# Reshaping a minibinder against a Bacillaceae thermonuclease family protein

The starting design is a 72-residue minibinder that lays a strand and a helix against its target, a thermonuclease family protein from Bacillaceae.

Target sequence: MYVNMYVSNGERVTVNVTRVIDGDTFVADVSFNVLGNVFVLKEQHFRMEGINAPERKGETKELGEASRAFLESVIGGKSVEVVVPSKEKYGRWLATVYLGDLDVNGYMVQQGYAVFREY

Starting design: MFEEILLRVFAEEGWSGRAEEAEEENVRRFRFRKGNYDIIIELNPAVFEKKNKEELRAYFRAMLKEIQKVLQ

A model of the two together, with the target as the first chain:
């Protein structure tokens, strides 16, 4: 079980991006306050909710790498805000990523580096 | 003095920890690991300066309990 009471109510949480894995997957450190003290949970894995980037293997290898590189250019090494609308189940946070007012999930699709996920 | 108690309280619950250098003078920084979790805790020493051993242990036990709730 994961961080459930704070992030599941739609509030924005600040994270520091440390590594971009794919055009829809990244690693970041998450900051919290516990009894008024700073607590940082290192190296958490995030999946960008509602979108799919091309796989970095097989026939989409080049497109997948271009997608990863683009996401890195937008959020790599930066502090961003995330909204996690539901509890994650697979060891990853399912998140919508914001850089200021920019919805980065939607931006990846708008720029041609991801597609909206079919349900 | 509070550092040793902090480390001991966390060790009792399986967390291995150490102090780390902090950029700010009014901050004491600690790193703890347990299994796949890797956490940083930053404390203001002035908050703990006048607490006795029992008060410090109770405080750090409460803090760790809240942290473990967050991680579960």
């Amino acid at each position: 079980m994961y961080v459930n009471m704070y992030v599941s109510n739609g509030e924005r949480v600040t994270v520091n991006v440390t590594r971009v894995i794919d055009g829809d997957t990244f690693v970041a450190d998450v900051s919290f306050n516990v009894l008024g003290n700073v607590f940082v949970l290192k190296e958490q894995h995030f999946r960008m909710e509602g979108i799919n980037a091309p796989e970095r293997k097989g026939e989409t290898k080049e497109l997948g790498e271009a997608s990863r590189a683009f996401l890195e250019s937008v959020i790599g090494g930066k502090s961003v805000e995330v909204v996690v609308p539901s509890k994650e189940k697979y060891g990853r946070w399912l998140a919508t990523v914001y850089l200021g007012d920019l919805d980065v999930n939607g931006y990846m699709v708008q720029q041609g580096y991801a597609v909206f996920r079919e349900y | 003095m509070f550092e040793e108690i902090l480390l001991r309280v966390f060790a009792e619950e399986g967390w291995s920890g150490r102090a780390e250098e902090a950029e700010e003078e009014n901050v004491r920084r600690f790193r703890f690991r347990k299994g796949n979790y890797d956490i940083i805790i930053e404390l203001n020493p002035a908050v703990f300066e006048k607490k006795n051993k029992e008060e410090l242990r109770a405080y750090f036990r409460a803090m760790l309990k809240e942290i473990q709730k967050v991680l579960q």

The binder's third strand pairs with a target strand: Asp38, Ile40 and Glu42 form backbone hydrogen bonds with target Lys42, Val40 and Val38, respectively. Its third helix covers a hydrophobic patch that includes target Phe32, Val34, Leu35 and Phe39.

All structures and binding outcomes here are computed, and none has been tested experimentally. Each mutant is built on the best design so far and compared with it. Residues belong to the binder unless marked as the target's.

## The third helix and its neighbours

The first mutant combines p.Ile41Met, p.Met63Leu and p.Gln72Glu. Met63 rests against target Asn37, while Ile41 grazes target Val38 and Gln72 the target's N-terminus. The prediction is essentially no change in binding. Met41 reaches target Phe39 and Leu63 meets target Val34 and Leu35, but Ile40 stops packing against target Val40. Gains and losses may cancel, and the starting design stays.

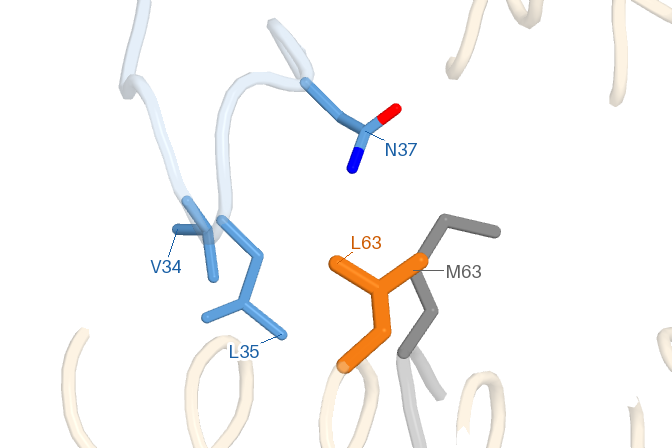
p.Met63Leu beside target Val34, Leu35 and Asn37, with the old side chain gray, the new one orange and target residues blue, as in all close-ups. The close-ups each come from a single predicted structure, whose polar contacts are dashed; a bond that most other predictions lack is treated as absent in the text.

Next come p.Asp38Ala, p.Val70Phe and p.Gln72Met. Asp38 pairs with target Lys42, Val70 nestles against target Phe32 and Phe39, and Gln72 is peripheral. Predicted affinity for the target is far lower. No reliable pose emerges, so the cause is uncertain: a ring at position 70 may be too bulky, or target Lys42 may miss its acidic neighbour.

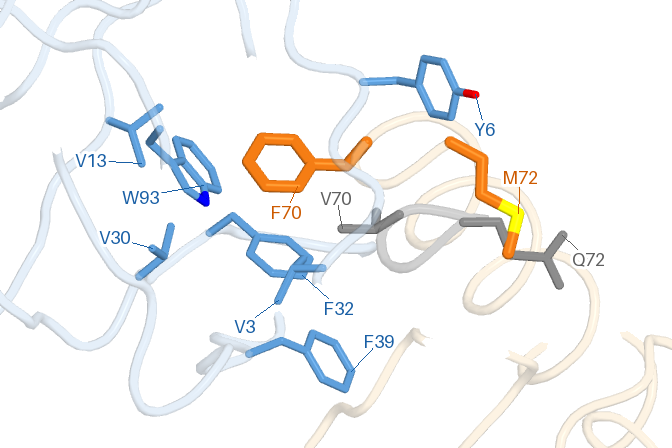
p.Val70Phe and p.Gln72Met, with target residues including Phe32 and Phe39.

With p.Leu43Lys, p.Val70Thr and p.Leu71Met, three contacts change: Leu43 with target Asn37, Val70 with both target phenylalanines, and Leu71 with target Phe39 and Leu41. This mutant is predicted to bind far less strongly. It cannot be placed with confidence, plausibly because lysine and threonine bring polar groups into nonpolar packing.

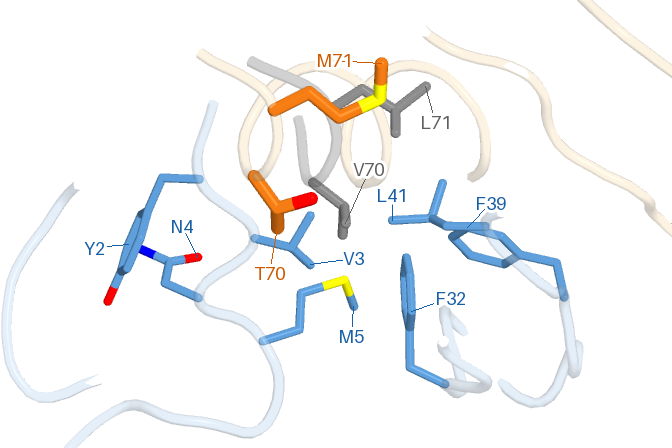
p.Val70Thr and p.Leu71Met, with target residues including Phe32, Phe39 and Leu41.

Another mutant carries p.Phe48Lys, p.Tyr59Gln and p.Glu66Ala. Tyr59 lies against target Leu35 and hydrogen-bonds to its backbone and to target Asn37. Glu66 touches target Val34, and Phe48 brushes target Asn37. The combination appears detrimental to predicted binding. The binder adopts a different pose, with Gln59 against target Val34 and Leu35 but lacking both hydrogen bonds, which may have helped hold the original orientation.

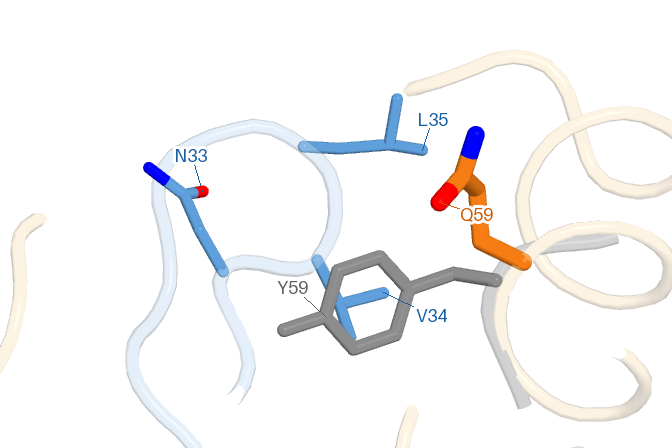
p.Tyr59Gln near target Asn33, Val34 and Leu35, with the old binder laid onto the new pose.

## The paired strand and the helix beside it

The substitutions p.Asp38Tyr, p.Met63Asn and p.Ile67Leu alter the residues facing target Lys42, target Asn37, and target Val34 and Phe39, respectively. The result is a much worse predicted binder. Without a dependable pose, one can only infer that losing the acid, making position 63 polar or reshaping position 67 upsets the fit.

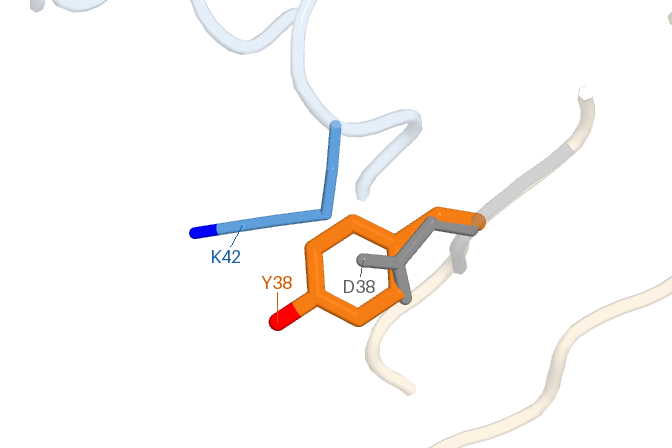
p.Asp38Tyr and target Lys42, with the mutant laid onto the earlier design's pose.

Now consider p.Glu42Phe, p.Ala62Val and p.Lys69Leu. Glu42 offers only backbone pairing with target Val38, Ala62 hardly reaches target Leu35, and Lys69 has no steady partner. Computed affinity is higher. Phe42 keeps the pairing and covers target Val38 and Val40, Val62 meets target Leu35, and Leu69 just skims target Asn4. The added nonpolar burial probably outweighs the packing lost between Ile40 and target Val40 and between Leu71 and target Phe39. All three substitutions are carried forward.

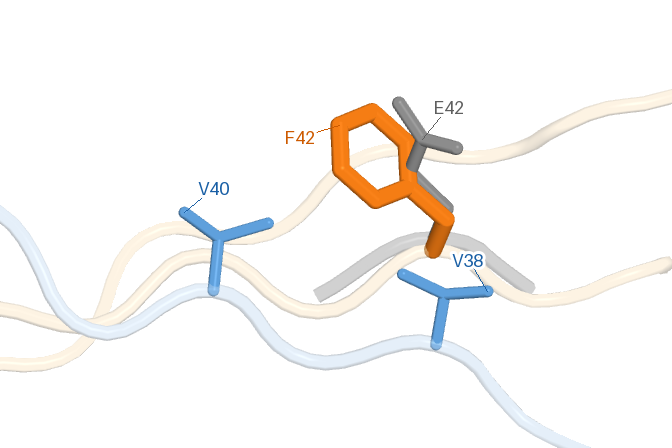
p.Glu42Phe beside target Val38 and Val40.

Three conservative substitutions follow: p.Ile40Val, p.Ile41Val and p.Val70Ile. Ile40 pairs with target Val40 and leans on target Lys42, Ile41 grazes target Val38 and Phe39, and Val70 sits against target Phe32 and Phe39. The mutant is modelled to bind more strongly than the best design so far. The partners are unchanged, so contacts alone do not explain the gain, although isoleucine's extra carbon may fill the space by the rings better. These three are also kept.

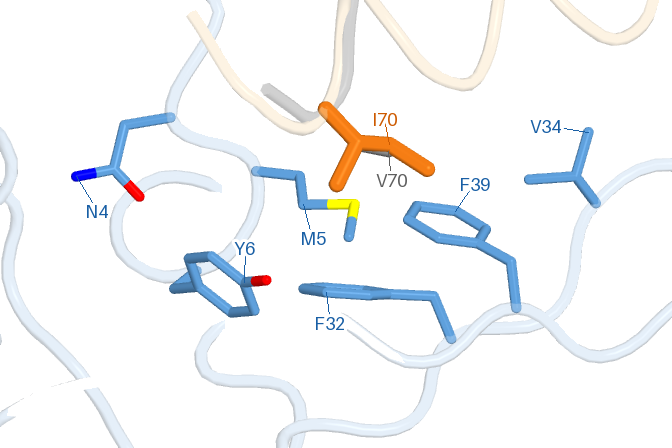
p.Val70Ile, with target residues including Phe32, Val34 and Phe39.

The next mutant has p.Ile39Thr, p.Val41Glu and p.Tyr59Phe. Ile39 contacts target Phe39 and Leu41, Val41 is marginal, and Tyr59 bonds to target Leu35 and Asn37. Together they appear detrimental in the prediction. Thr39 keeps its partners and Glu41 reaches target Phe39, but Ile70 loses that ring. Phe59 still touches target Leu35, without either hydrogen bond. Both the missing hydroxyl and the polar groups beside an aromatic surface could contribute.

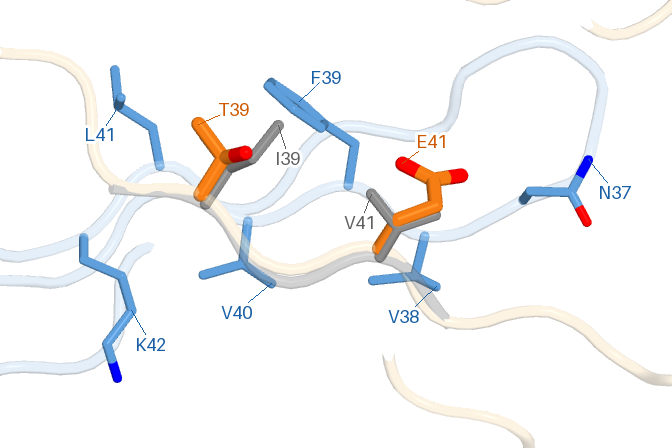
p.Ile39Thr and p.Val41Glu along the target stretch from Asn37 to Lys42.

## Around target Leu35 and Asn37

In p.Asn36Lys, p.Val47Lys and p.Val62Ala, only Val62 starts with a steady partner, target Leu35. No real change in binding is predicted. Lys47 hydrogen-bonds to target Asn37 and the backbone of target Leu35, and Lys36 brushes target Tyr90. However, Ala62 and Met63 both lose their hold on that leucine. The new bonds may merely offset the lost packing, and the mutant is not kept.

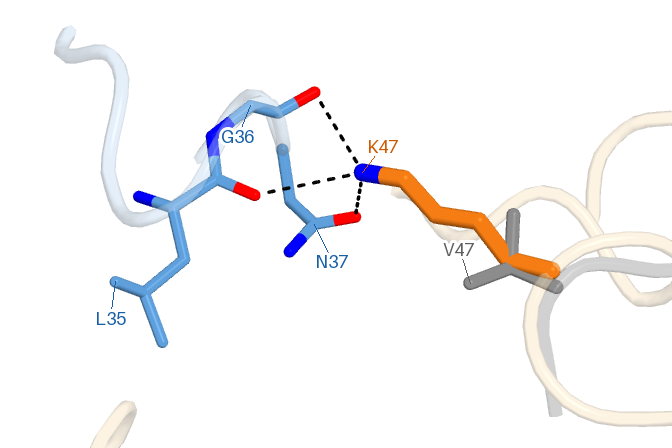
p.Val47Lys near target Leu35, Gly36 and Asn37.

The set p.Arg31His, p.Tyr59Ile and p.Glu66Gln changes a faint contact with target Lys42, the tyrosine bonded to target Leu35 and Asn37, and a contact with target Val34. Expected affinity is lower. Gln66 keeps its partner and His31 has none. Ile59 makes no hydrogen bonds and scarcely reaches target Leu35, which Met63 also loses, so the tyrosine's removal is the likeliest cause.

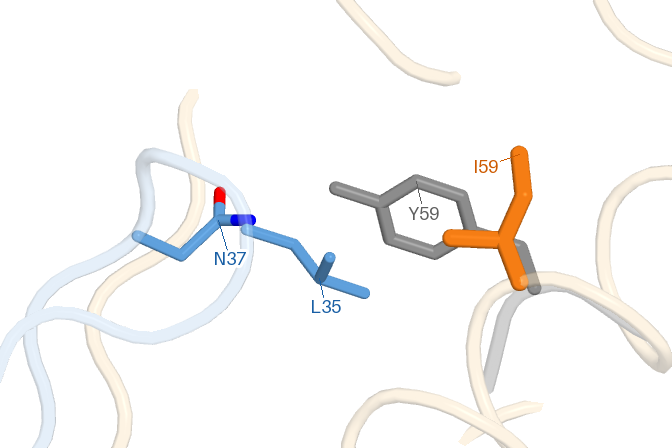
p.Tyr59Ile near target Leu35 and Asn37.

## Along the strand edge

Here p.Tyr37Leu and p.Val40Leu accompany p.Glu66Gln. Tyr37 grazes target Leu41, Val40 pairs with target Val40 and touches target Lys42, and Glu66 meets target Val34. This mutant is predicted to bind about as strongly as the best design so far. Both leucines retain the old contacts, and Gln66 adds target Leu35. Ile70 and Gln72 gain backbone bonds to target Val3 and Tyr2, perhaps worth little at flexible chain ends. The substitutions seem tolerated but are not adopted.

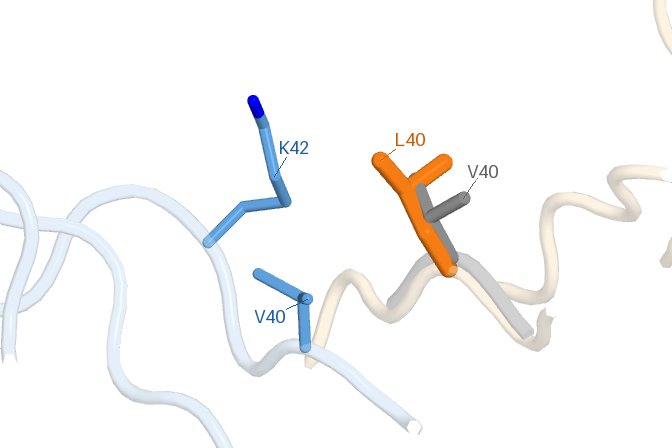
p.Val40Leu beside target Val40 and Lys42.

The following mutant joins p.Arg29Gln to two reversions, p.Phe42Glu and p.Leu69Lys. Arg29 sits near the like charge of target Lys42, Phe42 covers target Val38 and Val40, and Leu69 now has no steady contact. The trio appears detrimental to modelled binding, even with the charge clash gone. Glu42 retains its pairing and contact with target Val38 but leaves target Val40 uncovered. Since neither Gln29 nor Lys69 engages the target, the lost ring is the most plausible explanation.

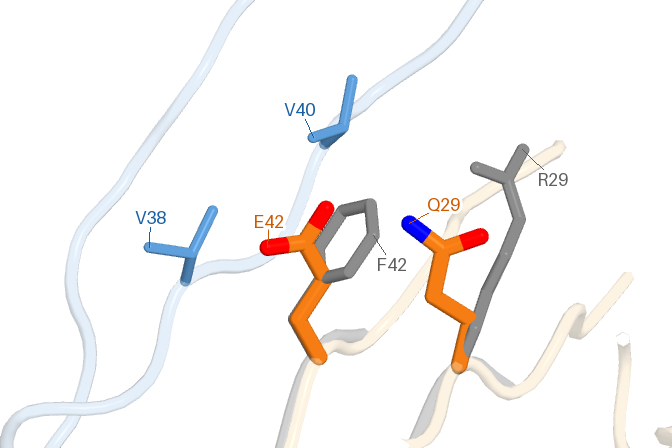
p.Phe42Glu and p.Arg29Gln, with target Val38 and Val40.

With p.Leu43Tyr, p.Leu69Phe and p.Leu71Lys, three leucines are replaced. Leu43 touches target Asn37, Leu71 touches target Leu41, and Leu69 has no partner. The prediction is a far worse binder. No trustworthy arrangement is found; tyrosine may crowd position 43, or lysine may put a charge against the target's leucine.

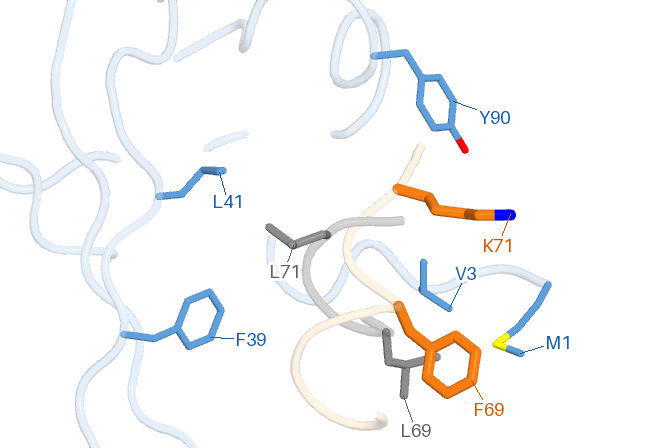
p.Leu71Lys and p.Leu69Phe, with target residues including Phe39 and Leu41 and the mutant laid onto the earlier design's pose.

Next are p.Val40Ile, p.Phe42Pro and p.Pro45Ala. Val40 and Phe42 both pair with the target strand, whereas Pro45 makes no lasting contact. Predicted affinity is lower. Ile40 preserves the contacts of valine, but Pro42 loses the backbone bond to target Val38 and the packing against target Val40. Proline has no amide hydrogen to donate, which probably makes it a poor fit for this paired position.

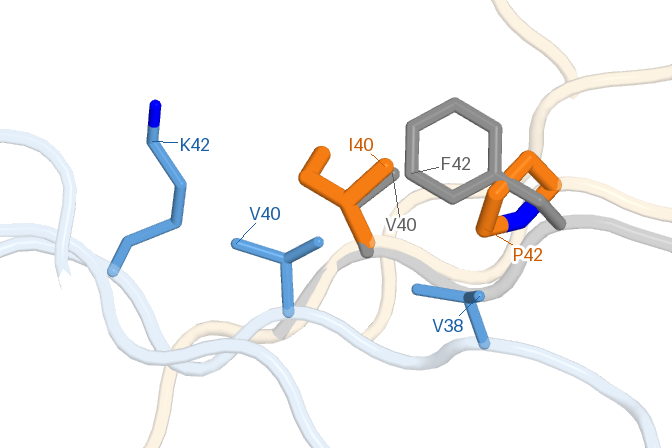
p.Val40Ile and p.Phe42Pro beside target Val38, Val40 and Lys42.

Another mutant combines p.Asp38Glu, p.Val41Lys and p.Tyr59Thr. Asp38 pairs with target Lys42, Val41 skims target Val38 and Phe39, and Tyr59 holds target Leu35 and Asn37. It is expected to bind far less strongly. The pose changes: Glu38 now pairs with target Val40, Lys41 bonds to target Asn37, and Thr59 has no steady contact. The strand seems to slip out of register, possibly because the tyrosine no longer holds it in place.

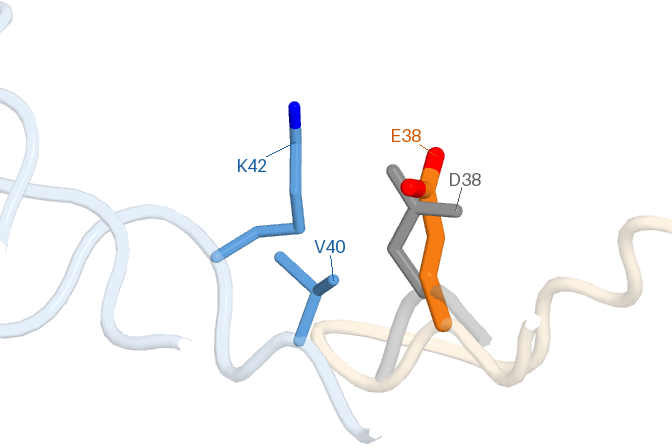
p.Asp38Glu with target Val40 and Lys42, the old binder laid onto the new pose.

## The helix face and the C-terminus

The substitutions p.Phe48Gln, p.Met63Trp and p.Gln72Tyr replace the methionine against target Leu35 and Asn37, plus residues grazing target Asn37 and Lys89. They appear detrimental to predicted binding. Trp63 adds packing and a hydrogen bond at target Val34, and Tyr72 pairs with target Tyr2. Yet Tyr59 and Val62 both lose target Leu35, suggesting that the large indole displaces useful neighbours.

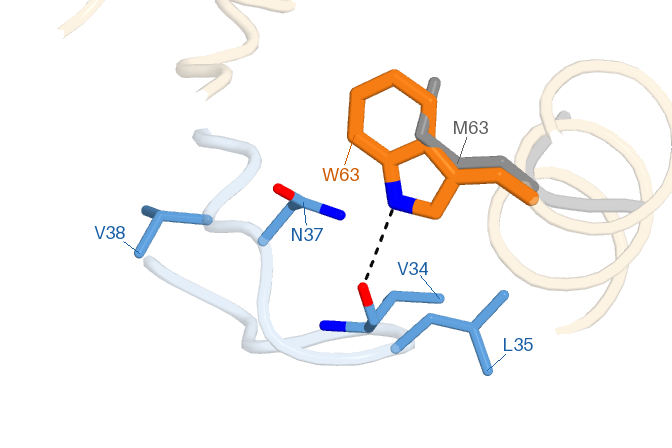
p.Met63Trp among target Val34, Leu35, Asn37 and Val38.

In p.Tyr59Ser, p.Val62Ile and p.Gln72Glu, the first two positions start against target Leu35 and the third lightly touches target Lys89. This makes a worse predicted binder. Ile62 keeps its contact and Glu72 meets target Met1, but Ser59 has no steady partner and Met63 loses target Leu35. Serine is probably too short to put its hydroxyl where tyrosine does.

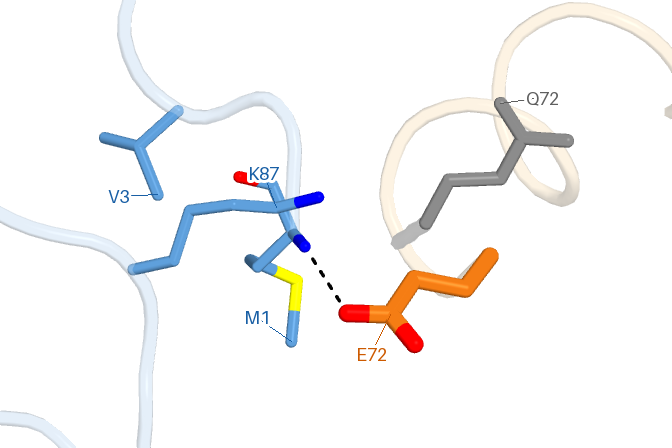
p.Gln72Glu near target Met1, Val3 and Lys87.

Then come p.Arg31Tyr, p.Phe48Glu and p.Val62Tyr. Arg31 and Phe48 only brush target Lys42 and Asn37, while Val62 rests on target Leu35. Modelled affinity is lower. Tyr62 still meets the leucine, but Tyr31 and Glu48 have no steady partners. The pose shifts, bringing Asn44 to target Asn37 and Ile70 to target Tyr6. The bulky ring at position 62 may force this movement, though the contacts do not settle the cause.

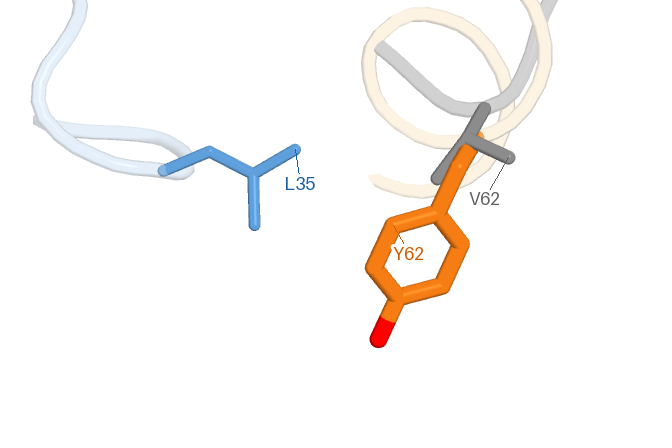
p.Val62Tyr beside target Leu35.

The set p.Asp38Lys, p.Ile67Thr and p.Ile70Asn changes the acid beside target Lys42 and two isoleucines that together cover target Phe32, Val34 and Phe39. The mutant is predicted to bind far less strongly than the best design so far. Its placement is unreliable, as might be expected when lysine faces lysine and polar side chains face a hydrophobic patch.

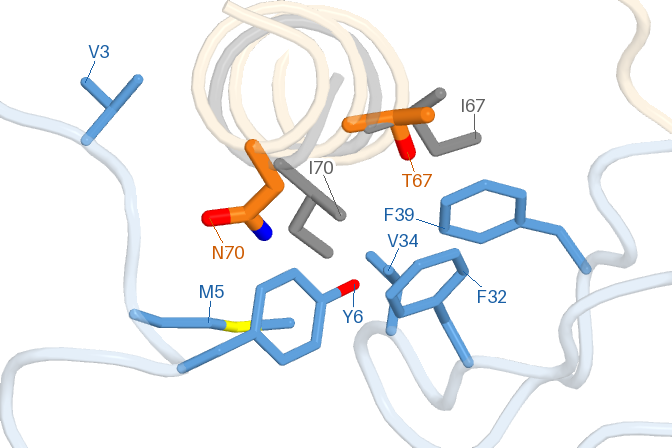
p.Ile70Asn and p.Ile67Thr, with target residues including Phe32, Val34 and Phe39 and the mutant laid onto the earlier design's pose.

## The whole interface

The best design overall carries p.Ile40Val, p.Ile41Val, p.Glu42Phe, p.Ala62Val, p.Lys69Leu and p.Val70Ile. It has a confidently modelled interface and is predicted to bind far better than the starting design.

Final design: MFEEILLRVFAEEGWSGRAEEAEEENVRRFRFRKGNYDIVVFLNPAVFEKKNKEELRAYFRVMLKEIQLILQ

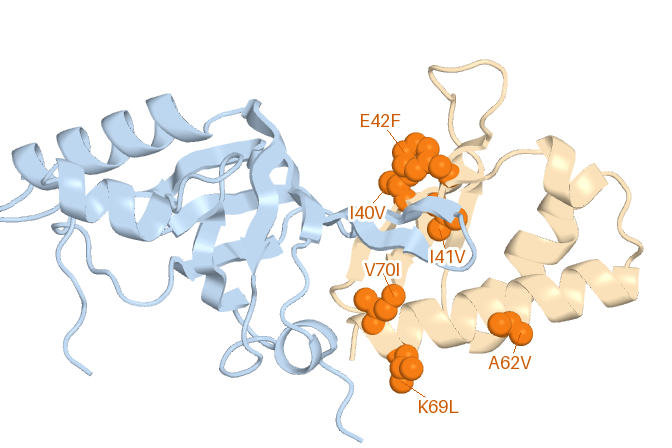
The final complex, with the target pale blue, the binder pale orange and the side chains that differ from the start as orange spheres.

Because every mutant changes three residues, preferences at single positions remain inferences. The predictions favor a strand paired through positions 38, 40 and 42, with aspartate beside target Lys42, an aliphatic residue at 40, and phenylalanine at 42 over target Val38 and Val40.

They also favor tyrosine at 59, whose ring and hydroxyl engage target Leu35 and Asn37; every mutant replacing it fares worse. Moderately sized hydrophobic residues complete the interface: Leu43, Val62 and Met63 around target Leu35 and Asn37, and Ile39, Ile67, Ile70 and Leu71 over target Phe32, Val34, Phe39 and Leu41.

The predictions argue against proline in the paired strand, replacing Asp38, polar or charged groups on the hydrophobic patch, and large rings at 62, 63 or 70. Extra contacts at the chain ends bring no evident predicted gain, so the computed preference is for filling this patch snugly while preserving the strand pairing and the tyrosine's hydrogen bonds.